The target was a bacterial gene transfer agent family protein.

Target sequence: MPHDETAMEAELQAKGLTAPRLTPALIDAQIVGEAYHVFPGTTLTVCALTLLNGFLVVGESAAASPENFDAEIGRRIARDNARSKIWALEGYLLRSILARALSPISAEG

Starting minibinder: GLAEVYARYLRAMTKLGEADSLEQRRELREDMEKDQEEFAEKMESGEAKTEEEQEELIEENLERSIERIEEALERYRKAQ

In silico complex, binder last:
Amino acid sequence: MPHDETAMEAELQAKGLTAPRLTPALIDAQIVGEAYHVFPGTTLTVCALTLLNGFLVVGESAAASPENFDAEIGRRIARDNARSKIWALEGYLLRSILARALSPISAEG
Amino acid sequence: GLAEVYARYLRAMTKLGEADSLEQRRELREDMEKDQEEFAEKMESGEAKTEEEQEELIEENLERSIERIEEALERYRKAQ
């Protein structure tokens, strides 16, 4: 039975082929607070998520017609939209870091 | 280098999310707040003018954050 996955992982790390990855757990770990507001007389729900570094991300939801408004669904959609911004921020940061790490200047460090 | 420290940071954050404790994450934020203020001040001051100097500050901040996360994870284990 081949047990060369450890050797393959070591070879990939030696060649710098192991890219860091974002995970759902990592994204959720950023969240230290959440707050909601529904604007009276509307279907607009806003979610504010407070992140570990104090940054705020905001997401919103609105039903197309008042008859379709549901408070729980509105909160879920607003939160998902706010959470998607964390993914975007972390993705941009990851790409920026990888772009710097591929610089040949630091190869001899 | 930066990529290696960042990969360690991402792994630590993943473990923190898997522990699923909002209160521990709030405590972590309080512990990290001074670190992040110092980091922001150094980055905003313009003292780190080269890419290498900026990279060093980012690495230091990530290493400090990893320490904070590992301390938080240890508290989770003791609280279970």
């Amino acid at each position: 039975m081949p047990h060369d996955e450890t050797a393959m992982e070591a070879e990939l790390q030696a060649k710098g082929l192991t890219a860091p990855r974002l995970t759902p757990a990592l994204i959720d770990a950023q969240i230290v607070g959440e707050a909601y507001h529904v604007f009276p007389g509307t279907t607009l729900t806003v979610c504010a998520l407070t992140l570990l570094n104090g940054f705020l991300v905001v997401g919103e939801s609105a039903a197309a017609s008042p008859e379709n408004f549901d408070a729980e669904i509105g909160r879920r959609i607003a939160r998902d939209n706010a959470r998607s911004k964390i993914w975007a921020l972390e993705g941009y940061l990851l790409r920026s870091i990888l772009a710097r790490a591929l610089s040949p200047i630091s190869a001899e460090g | 280098g930066l990529a290696e420290v960042y990969a360690r940071y991402l792994r630590a954050m993943t473990k923190l999310g898997e522990a699923d404790s909002l209160e521990q994450r709030r405590e972590l934020r309080e512990d990290m707040e001074k670190d992040q203020e110092e980091f922001a001040e150094k980055m905003e001051s313009g003292e780190a003018k080269t890419e290498e100097e900026q990279e060093e500050l980012i690495e230091e901040n990530l290493e400090r954050s990893i320490e904070r996360i590992e301390e938080a994870l240890e508290r989770y284990r003791k609280a279970q």

All structures and binding outcomes here come from predictions of the interface, and none has been checked by experiment.

## Round 1: Leu10 and Leu28

The starting binder, our first template, received arginine in place of Leu10 and tyrosine in place of Leu28. Predicted affinity decreased sharply. Leu10, on helix 1, had rested against the target's Pro20, Leu22 and Leu26, and Leu28, on helix 2, against target Leu52. The variant could not be placed reliably on the target. A charge among nonpolar side chains is a plausible cause, though the bulkier tyrosine may also have fitted poorly.

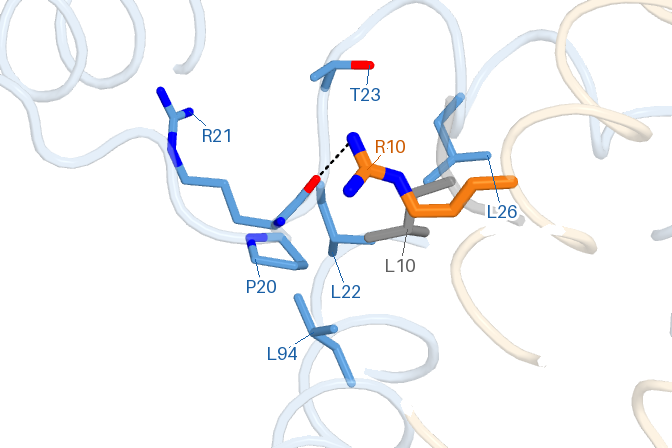
Arginine (orange) in place of binder Leu10 (gray), with target residues including Pro20, Leu22 and Leu26 in blue. Dashes in these pictures mark polar contacts in a single prediction; the text follows the consensus of the predictions, so the two can differ.

## Round 2: Leu2 and Arg29

With valine in place of Leu2 and glutamate in place of Arg29, the predicted effect was strongly negative. The template's Leu2 had touched target Ile97, while its Arg29 lay against target Val32 and Leu52. No dependable binding mode remained. Both replacements are shorter, so they may have covered these hydrophobic spots less well, and glutamate also reversed a charge.

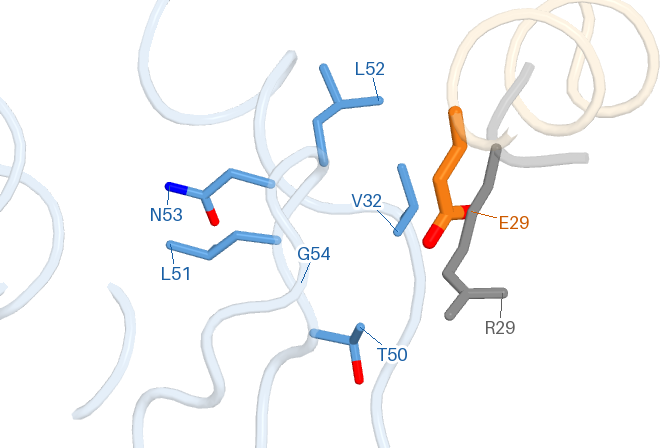
Glutamate in place of binder Arg29, near target Val32 and Leu52.

## Round 3: Ala3 and Arg25

Phenylalanine in place of Ala3 and valine in place of Arg25 lowered predicted affinity steeply. Binder Ala3 had only grazed target Ile97 and Ala101, but Arg25 had leaned on target Ala29 and hydrogen-bonded to the backbone of target Ile31. The new complex was too uncertain to inspect. Valine has neither arginine's reach nor its side-chain hydrogen bond donors, which could explain part of the loss.

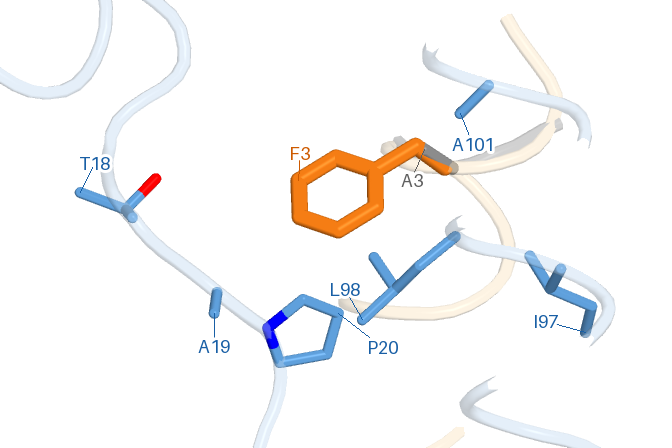
Phenylalanine in place of binder Ala3, overlaid on the template's pose beside target Pro20, Ile97 and Ala101.

## Round 4: Val5 and Tyr76

Next came isoleucine in place of Val5 and phenylalanine in place of Tyr76, with a large negative predicted effect. Neither binder position had been in steady contact with the target, yet the variant had no convincing docked position. The contacts do not explain this result.

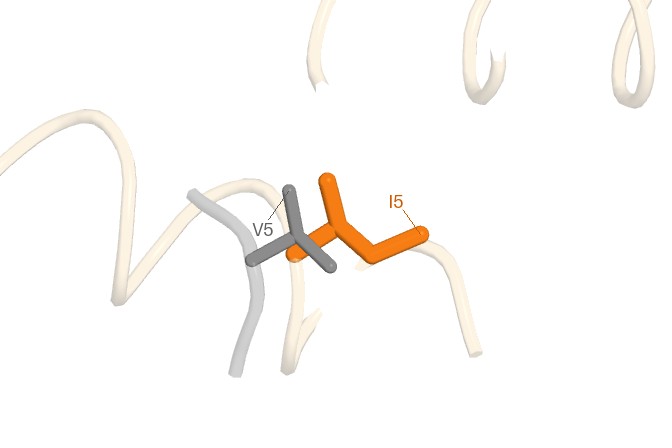
Isoleucine in place of binder Val5, with no target residue near enough to show.

## Round 5: Tyr6 and Leu22

The binder took phenylalanine in place of Tyr6 and valine in place of Leu22, and predicted affinity fell a long way. Tyr6 had nestled against the target's Leu93, Leu94 and Ile97, and binder Leu22 against target Val32. Although the substitutions removed just a hydroxyl and a carbon, the binder's placement became unreliable. Either the hydroxyl or leucine's extra reach may have mattered.

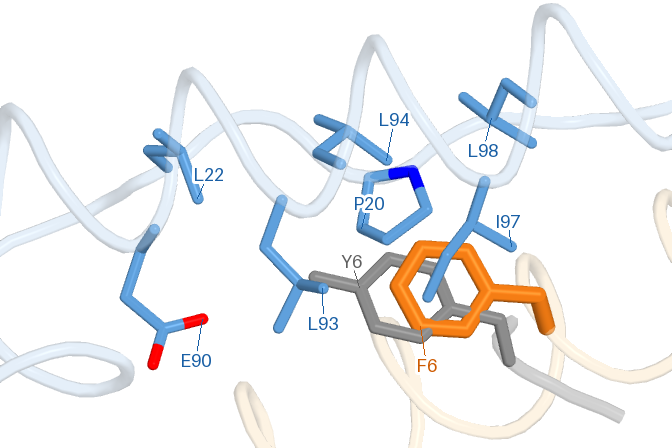
Phenylalanine in place of binder Tyr6, beside target Leu93, Leu94 and Ile97.

## Round 6: Tyr6 and Thr14

For serine in place of Tyr6 and tyrosine in place of Thr14, the predicted effect was heavily negative. No trustworthy complex emerged. Serine was probably too small to cover target Leu93, Leu94 and Ile97 as the ring had. Binder Thr14 had touched and hydrogen-bonded to target Thr23, an arrangement that tyrosine's far more distant hydroxyl would struggle to reproduce.

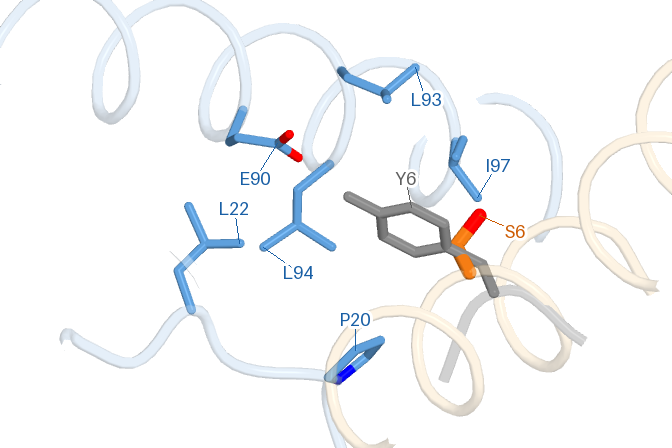
Serine in place of binder Tyr6, superimposed on the template's pose near target Leu93, Leu94 and Ile97.

## Round 7: Arg25 and Glu51

This round put glutamate in place of Arg25 and glycine in place of Glu51. Predicted affinity decreased greatly, and the binding mode was unresolved. Arginine can donate a hydrogen bond to a backbone carbonyl, whereas glutamate's charged side chain cannot, so the link to target Ile31 was probably lost. Binder Glu51 had only brushed target Arg100, but glycine may have loosened helix 3.

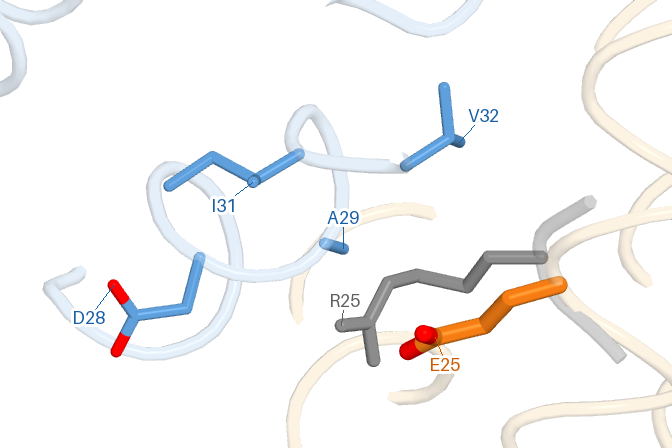
Glutamate in place of binder Arg25, overlaid on the template's pose by target Ala29 and Ile31.

## Round 8: Leu10 and Glu55

Isoleucine in place of Leu10, paired with leucine in place of Glu55, had a strongly negative predicted effect. The variant found no clear seat on the target. Leucine could not keep Glu55's salt bridge to target Arg100, while isoleucine, which branches closer to the backbone, may have been the less suitable shape for target Pro20, Leu22 and Leu26.

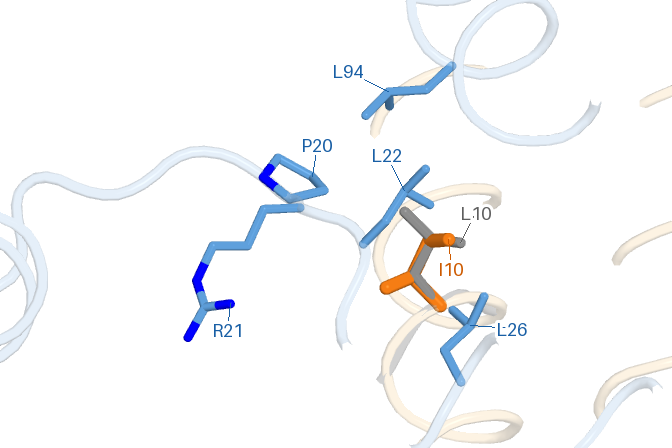
Isoleucine in place of binder Leu10, among target Pro20, Leu22 and Leu26.

## Round 9: Glu18 and Glu52

With lysine in place of Glu18 and arginine in place of Glu52, predicted affinity dropped sharply. These binder glutamates had made only glancing contact, with target Ala25 and Ile105 respectively, and the variant's placement was uncertain. The shift toward positive charge might have mattered, but the contacts offer little explanation.

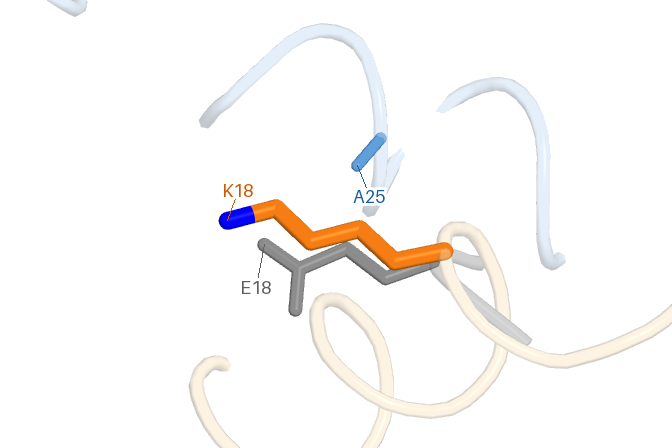
Lysine in place of binder Glu18, near target Ala25.

## Round 10: Leu2 and Tyr6

Methionine went in place of Leu2 and isoleucine in place of Tyr6. The predicted effect was negative by a wide margin. Both original residues had pressed on target Ile97, with Tyr6 also covering target Leu93 and Leu94. The replacements were nonpolar, yet gave no credible complex, suggesting that this target helix called for a particular shape as well as hydrophobicity.

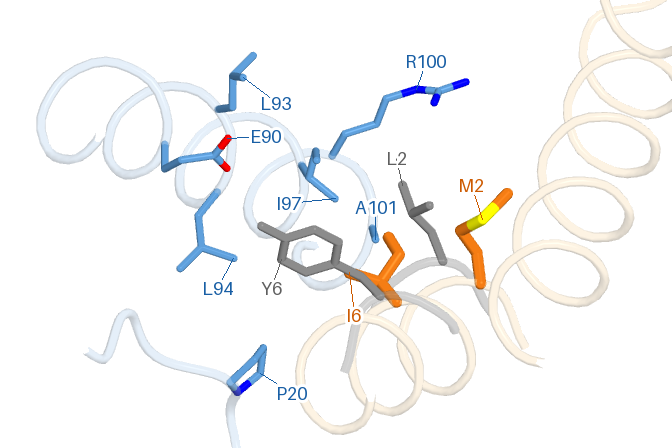
Isoleucine in place of binder Tyr6 and methionine in place of Leu2, along target Leu93, Leu94 and Ile97.

## Round 11: Arg29 and Glu51

Methionine in place of Arg29 and lysine in place of Glu51 decreased predicted affinity, though less drastically than the earlier pairs. Methionine could in principle have taken over arginine's contact with target Val32 and Leu52, but the modelled complex was too doubtful to tell. Lysine may have been repelled by target Arg100, which Glu51 had skimmed.

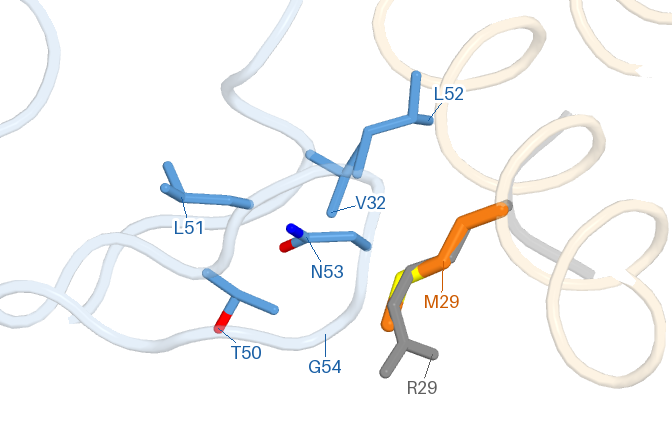
Methionine in place of binder Arg29, next to target Val32 and Leu52.

## Round 12: Tyr9 and Arg25

The substitutions were leucine in place of Tyr9 and glutamine in place of Arg25, and their predicted effect was severely negative. Binder Tyr9 had scarcely reached target Gln30, and the variant lacked a reliable binding mode. Glutamine can donate hydrogen bonds, but may have been too short to span target Ala29 and reach the Ile31 backbone as arginine had.

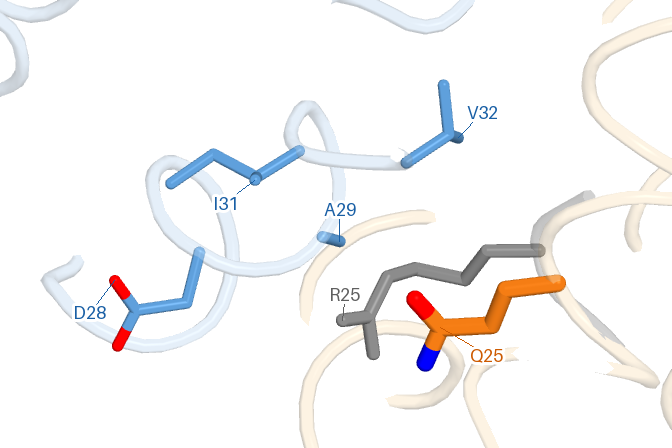
Glutamine in place of binder Arg25, laid over the template's pose near target Ala29 and Ile31.

## Round 13: Leu10 and Asp20

Isoleucine in place of Leu10 returned, now with glycine in place of Asp20. Predicted affinity decreased steeply, with no dependable placement. Binder Asp20 sat in a loop without lasting target contact. Together with round 8, this hinted that target Pro20, Leu22 and Leu26 preferred leucine's shape, although isoleucine was never tried alone. The starting binder remained the template.

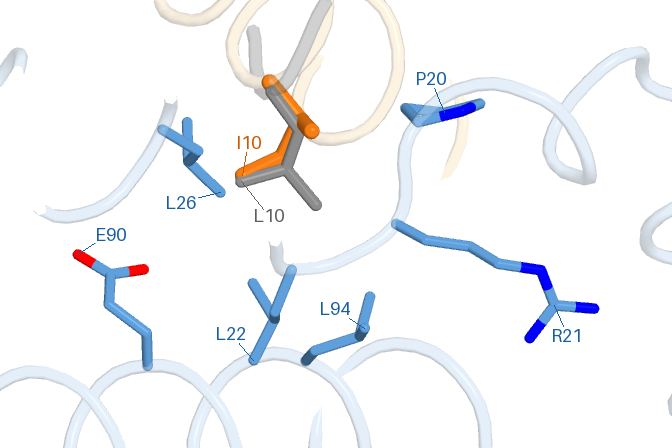
Isoleucine in place of binder Leu10, facing target Pro20, Arg21, Leu22 and Leu26.

## Round 14: Arg29 and Glu55

With lysine in place of Arg29 and serine in place of Glu55, predicted affinity increased greatly. Lysine kept arginine's contacts with target Val32 and Leu52, as suits another long, positively charged side chain. Serine gave up the salt bridge to target Arg100, only grazing that residue and target Ser106.

Elsewhere, binder Leu2 gained contact with target Arg100 and Ala101, and binder Leu10 with target Arg21. A smaller residue at position 55 may have let helix 1 settle more snugly, but neither substitution can take sole credit. Both were carried into the new template.

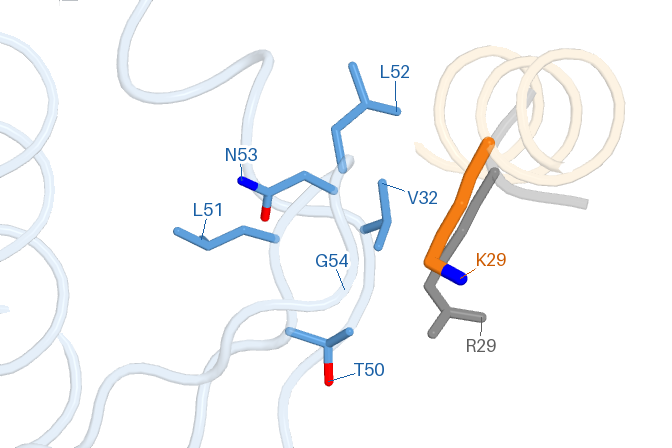
Lysine in place of binder Arg29, beside target Val32 and Leu52.

## Round 15: Asp20 and Ser55

Alanine in place of Asp20 and glutamate in place of Ser55 had a large negative predicted effect. Binder position 20 still made no steady contact. Glutamate restored the salt bridge to target Arg100, and binder Met13 and Leu22 picked up target Gln30 and Ile31 respectively, but the contacts that Leu2 and Leu10 had gained in round 14 vanished. The salt bridge seemed to come at the expense of packing, though the loop substitution may have contributed.

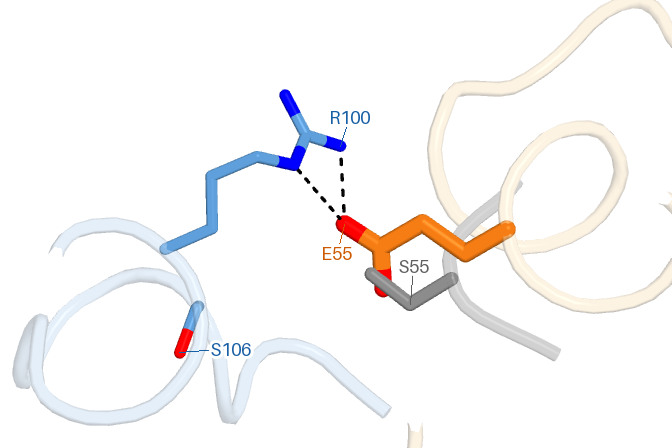
Glutamate in place of binder Ser55, with target Arg100 and Ser106.

## Round 16: Leu22 and Arg25

The binder received methionine in place of Leu22 and phenylalanine in place of Arg25. Predicted affinity fell sharply. Neither new side chain held on to the target, so these positions lost their packing against target Val32 and Ala29 and the hydrogen bond to the Ile31 backbone.

The binder shifted, separating its Leu2 from target Arg100 and Ala101 and its Leu10 from target Pro20. New contacts, including a hydrogen bond from binder Tyr6 to target Glu90, apparently did not compensate.

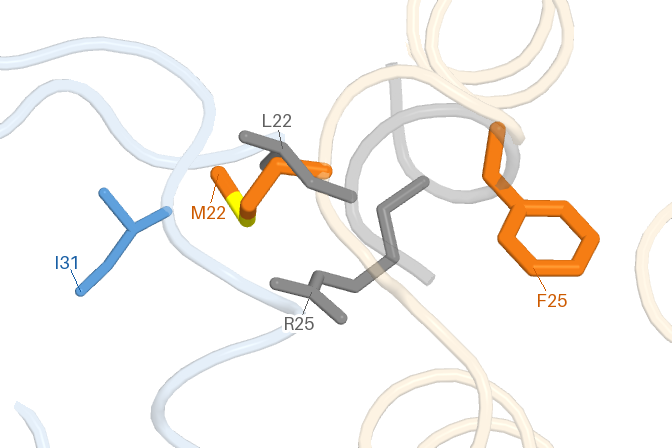
Phenylalanine in place of binder Arg25 and methionine in place of Leu22, with target Ile31 and the old binder overlaid on the new pose.

## Round 17: Ala3 and Leu62

For valine in place of Ala3 and phenylalanine in place of Leu62, the predicted effect was positive. Alanine had hardly reached target Pro20 and Leu98, whereas valine sat against both. On binder helix 3, phenylalanine met target Ile97, where leucine had made no steady contact. The larger side chains probably filled hydrophobic gaps, outweighing the lost contact between binder Leu2 and target Ala101. This variant became the template.

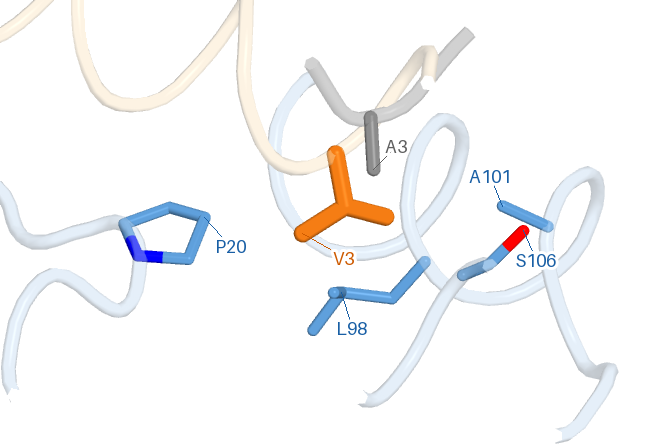
Valine in place of binder Ala3, near target Pro20, Leu98 and Ala101.

## Round 18: Gly17 and Arg25

Leucine in place of Gly17 and aspartate in place of Arg25 brought a large decrease in predicted affinity. The binder could no longer be positioned with confidence. Its Gly17 had lightly touched target Ala25 and Ala29, where leucine may have lacked room. Short, acidic aspartate was also unlikely to preserve arginine's hydrogen bond to the backbone of target Ile31.

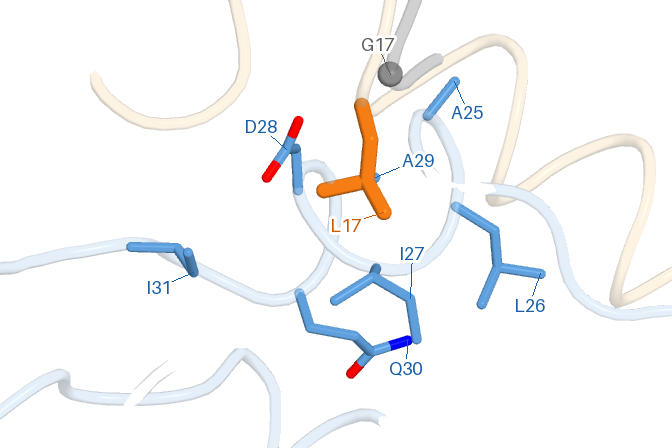
Leucine in place of binder Gly17, superimposed on the template's pose by target Ala25 and Ala29.

## Round 19: Arg26 and Ile58

With valine in place of Arg26 and glutamate in place of Ile58, predicted affinity was essentially unchanged. Valine still touched target Val32 but lacked arginine's hydrogen bond to its backbone. Glutamate traded isoleucine's packing against target Arg100 for a salt bridge, while Arg100 lost its contact with binder Leu2 and a hydrogen bond that binder Ser55 made in the template. Gains and losses appeared to cancel, and the template was kept.

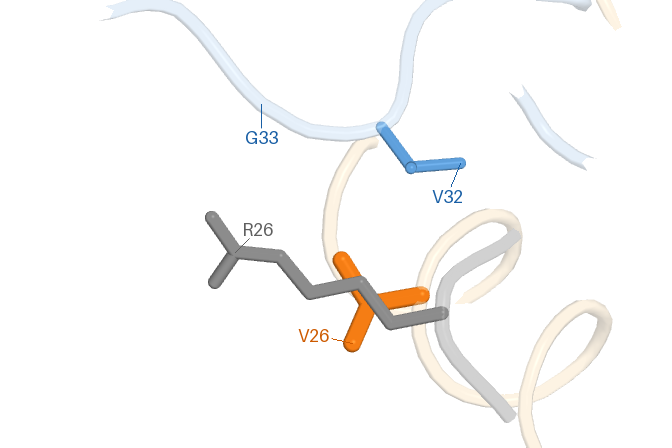
Valine in place of binder Arg26, next to target Val32 and Gly33.

## The final design

The best design came from round 17, with predicted affinity far above the start and a confidently modelled interface. It carried valine in place of Ala3, lysine in place of Arg29, serine in place of Glu55 and phenylalanine in place of Leu62.

Final sequence: GLVEVYARYLRAMTKLGEADSLEQRRELKEDMEKDQEEFAEKMESGEAKTEEEQSELIEENFERSIERIEEALERYRKAQ

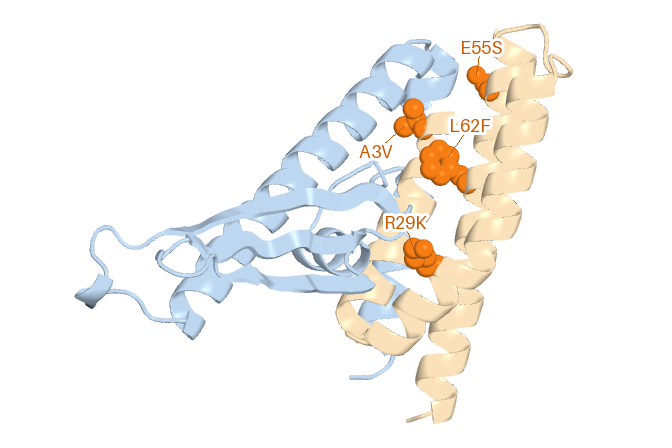
The final complex, with the target in pale blue, the binder in pale orange and side chains that differ from the start as orange spheres.

## What this target wants

The predictions favored close hydrophobic coverage of the target helix bearing Leu93, Leu94, Ile97 and Leu98, and of the target stretch from Pro20 to Leu26. The binder supplied it with leucines at 2 and 10, valine at 3, alanine at 7 and aromatic rings at 6 and 62. Alongside, binder Thr14 hydrogen-bonded to target Thr23, and binder Arg11 formed a salt bridge with target Glu9.

Around target Ala29, Val32 and Leu52, they favored side chains with substantial nonpolar length: the binder's Met13, Leu22, Leu28, Lys29 and Met32. Binder Arg25 added a hydrogen bond to the target backbone, and every variant that replaced it had much lower predicted affinity, whereas the similar bond from Arg26 looked more dispensable. Near target Arg100, designs with a small serine at binder position 55 fared best, and neither round that added a salt bridge to Arg100 raised predicted affinity.

Because substitutions always came in pairs, these preferences remain inferences. Within that limit, the predictions argued against replacing binder Arg25, reshaping Tyr6 or Leu10, reversing charges near the interface, or pursuing a salt bridge at the cost of nonpolar packing.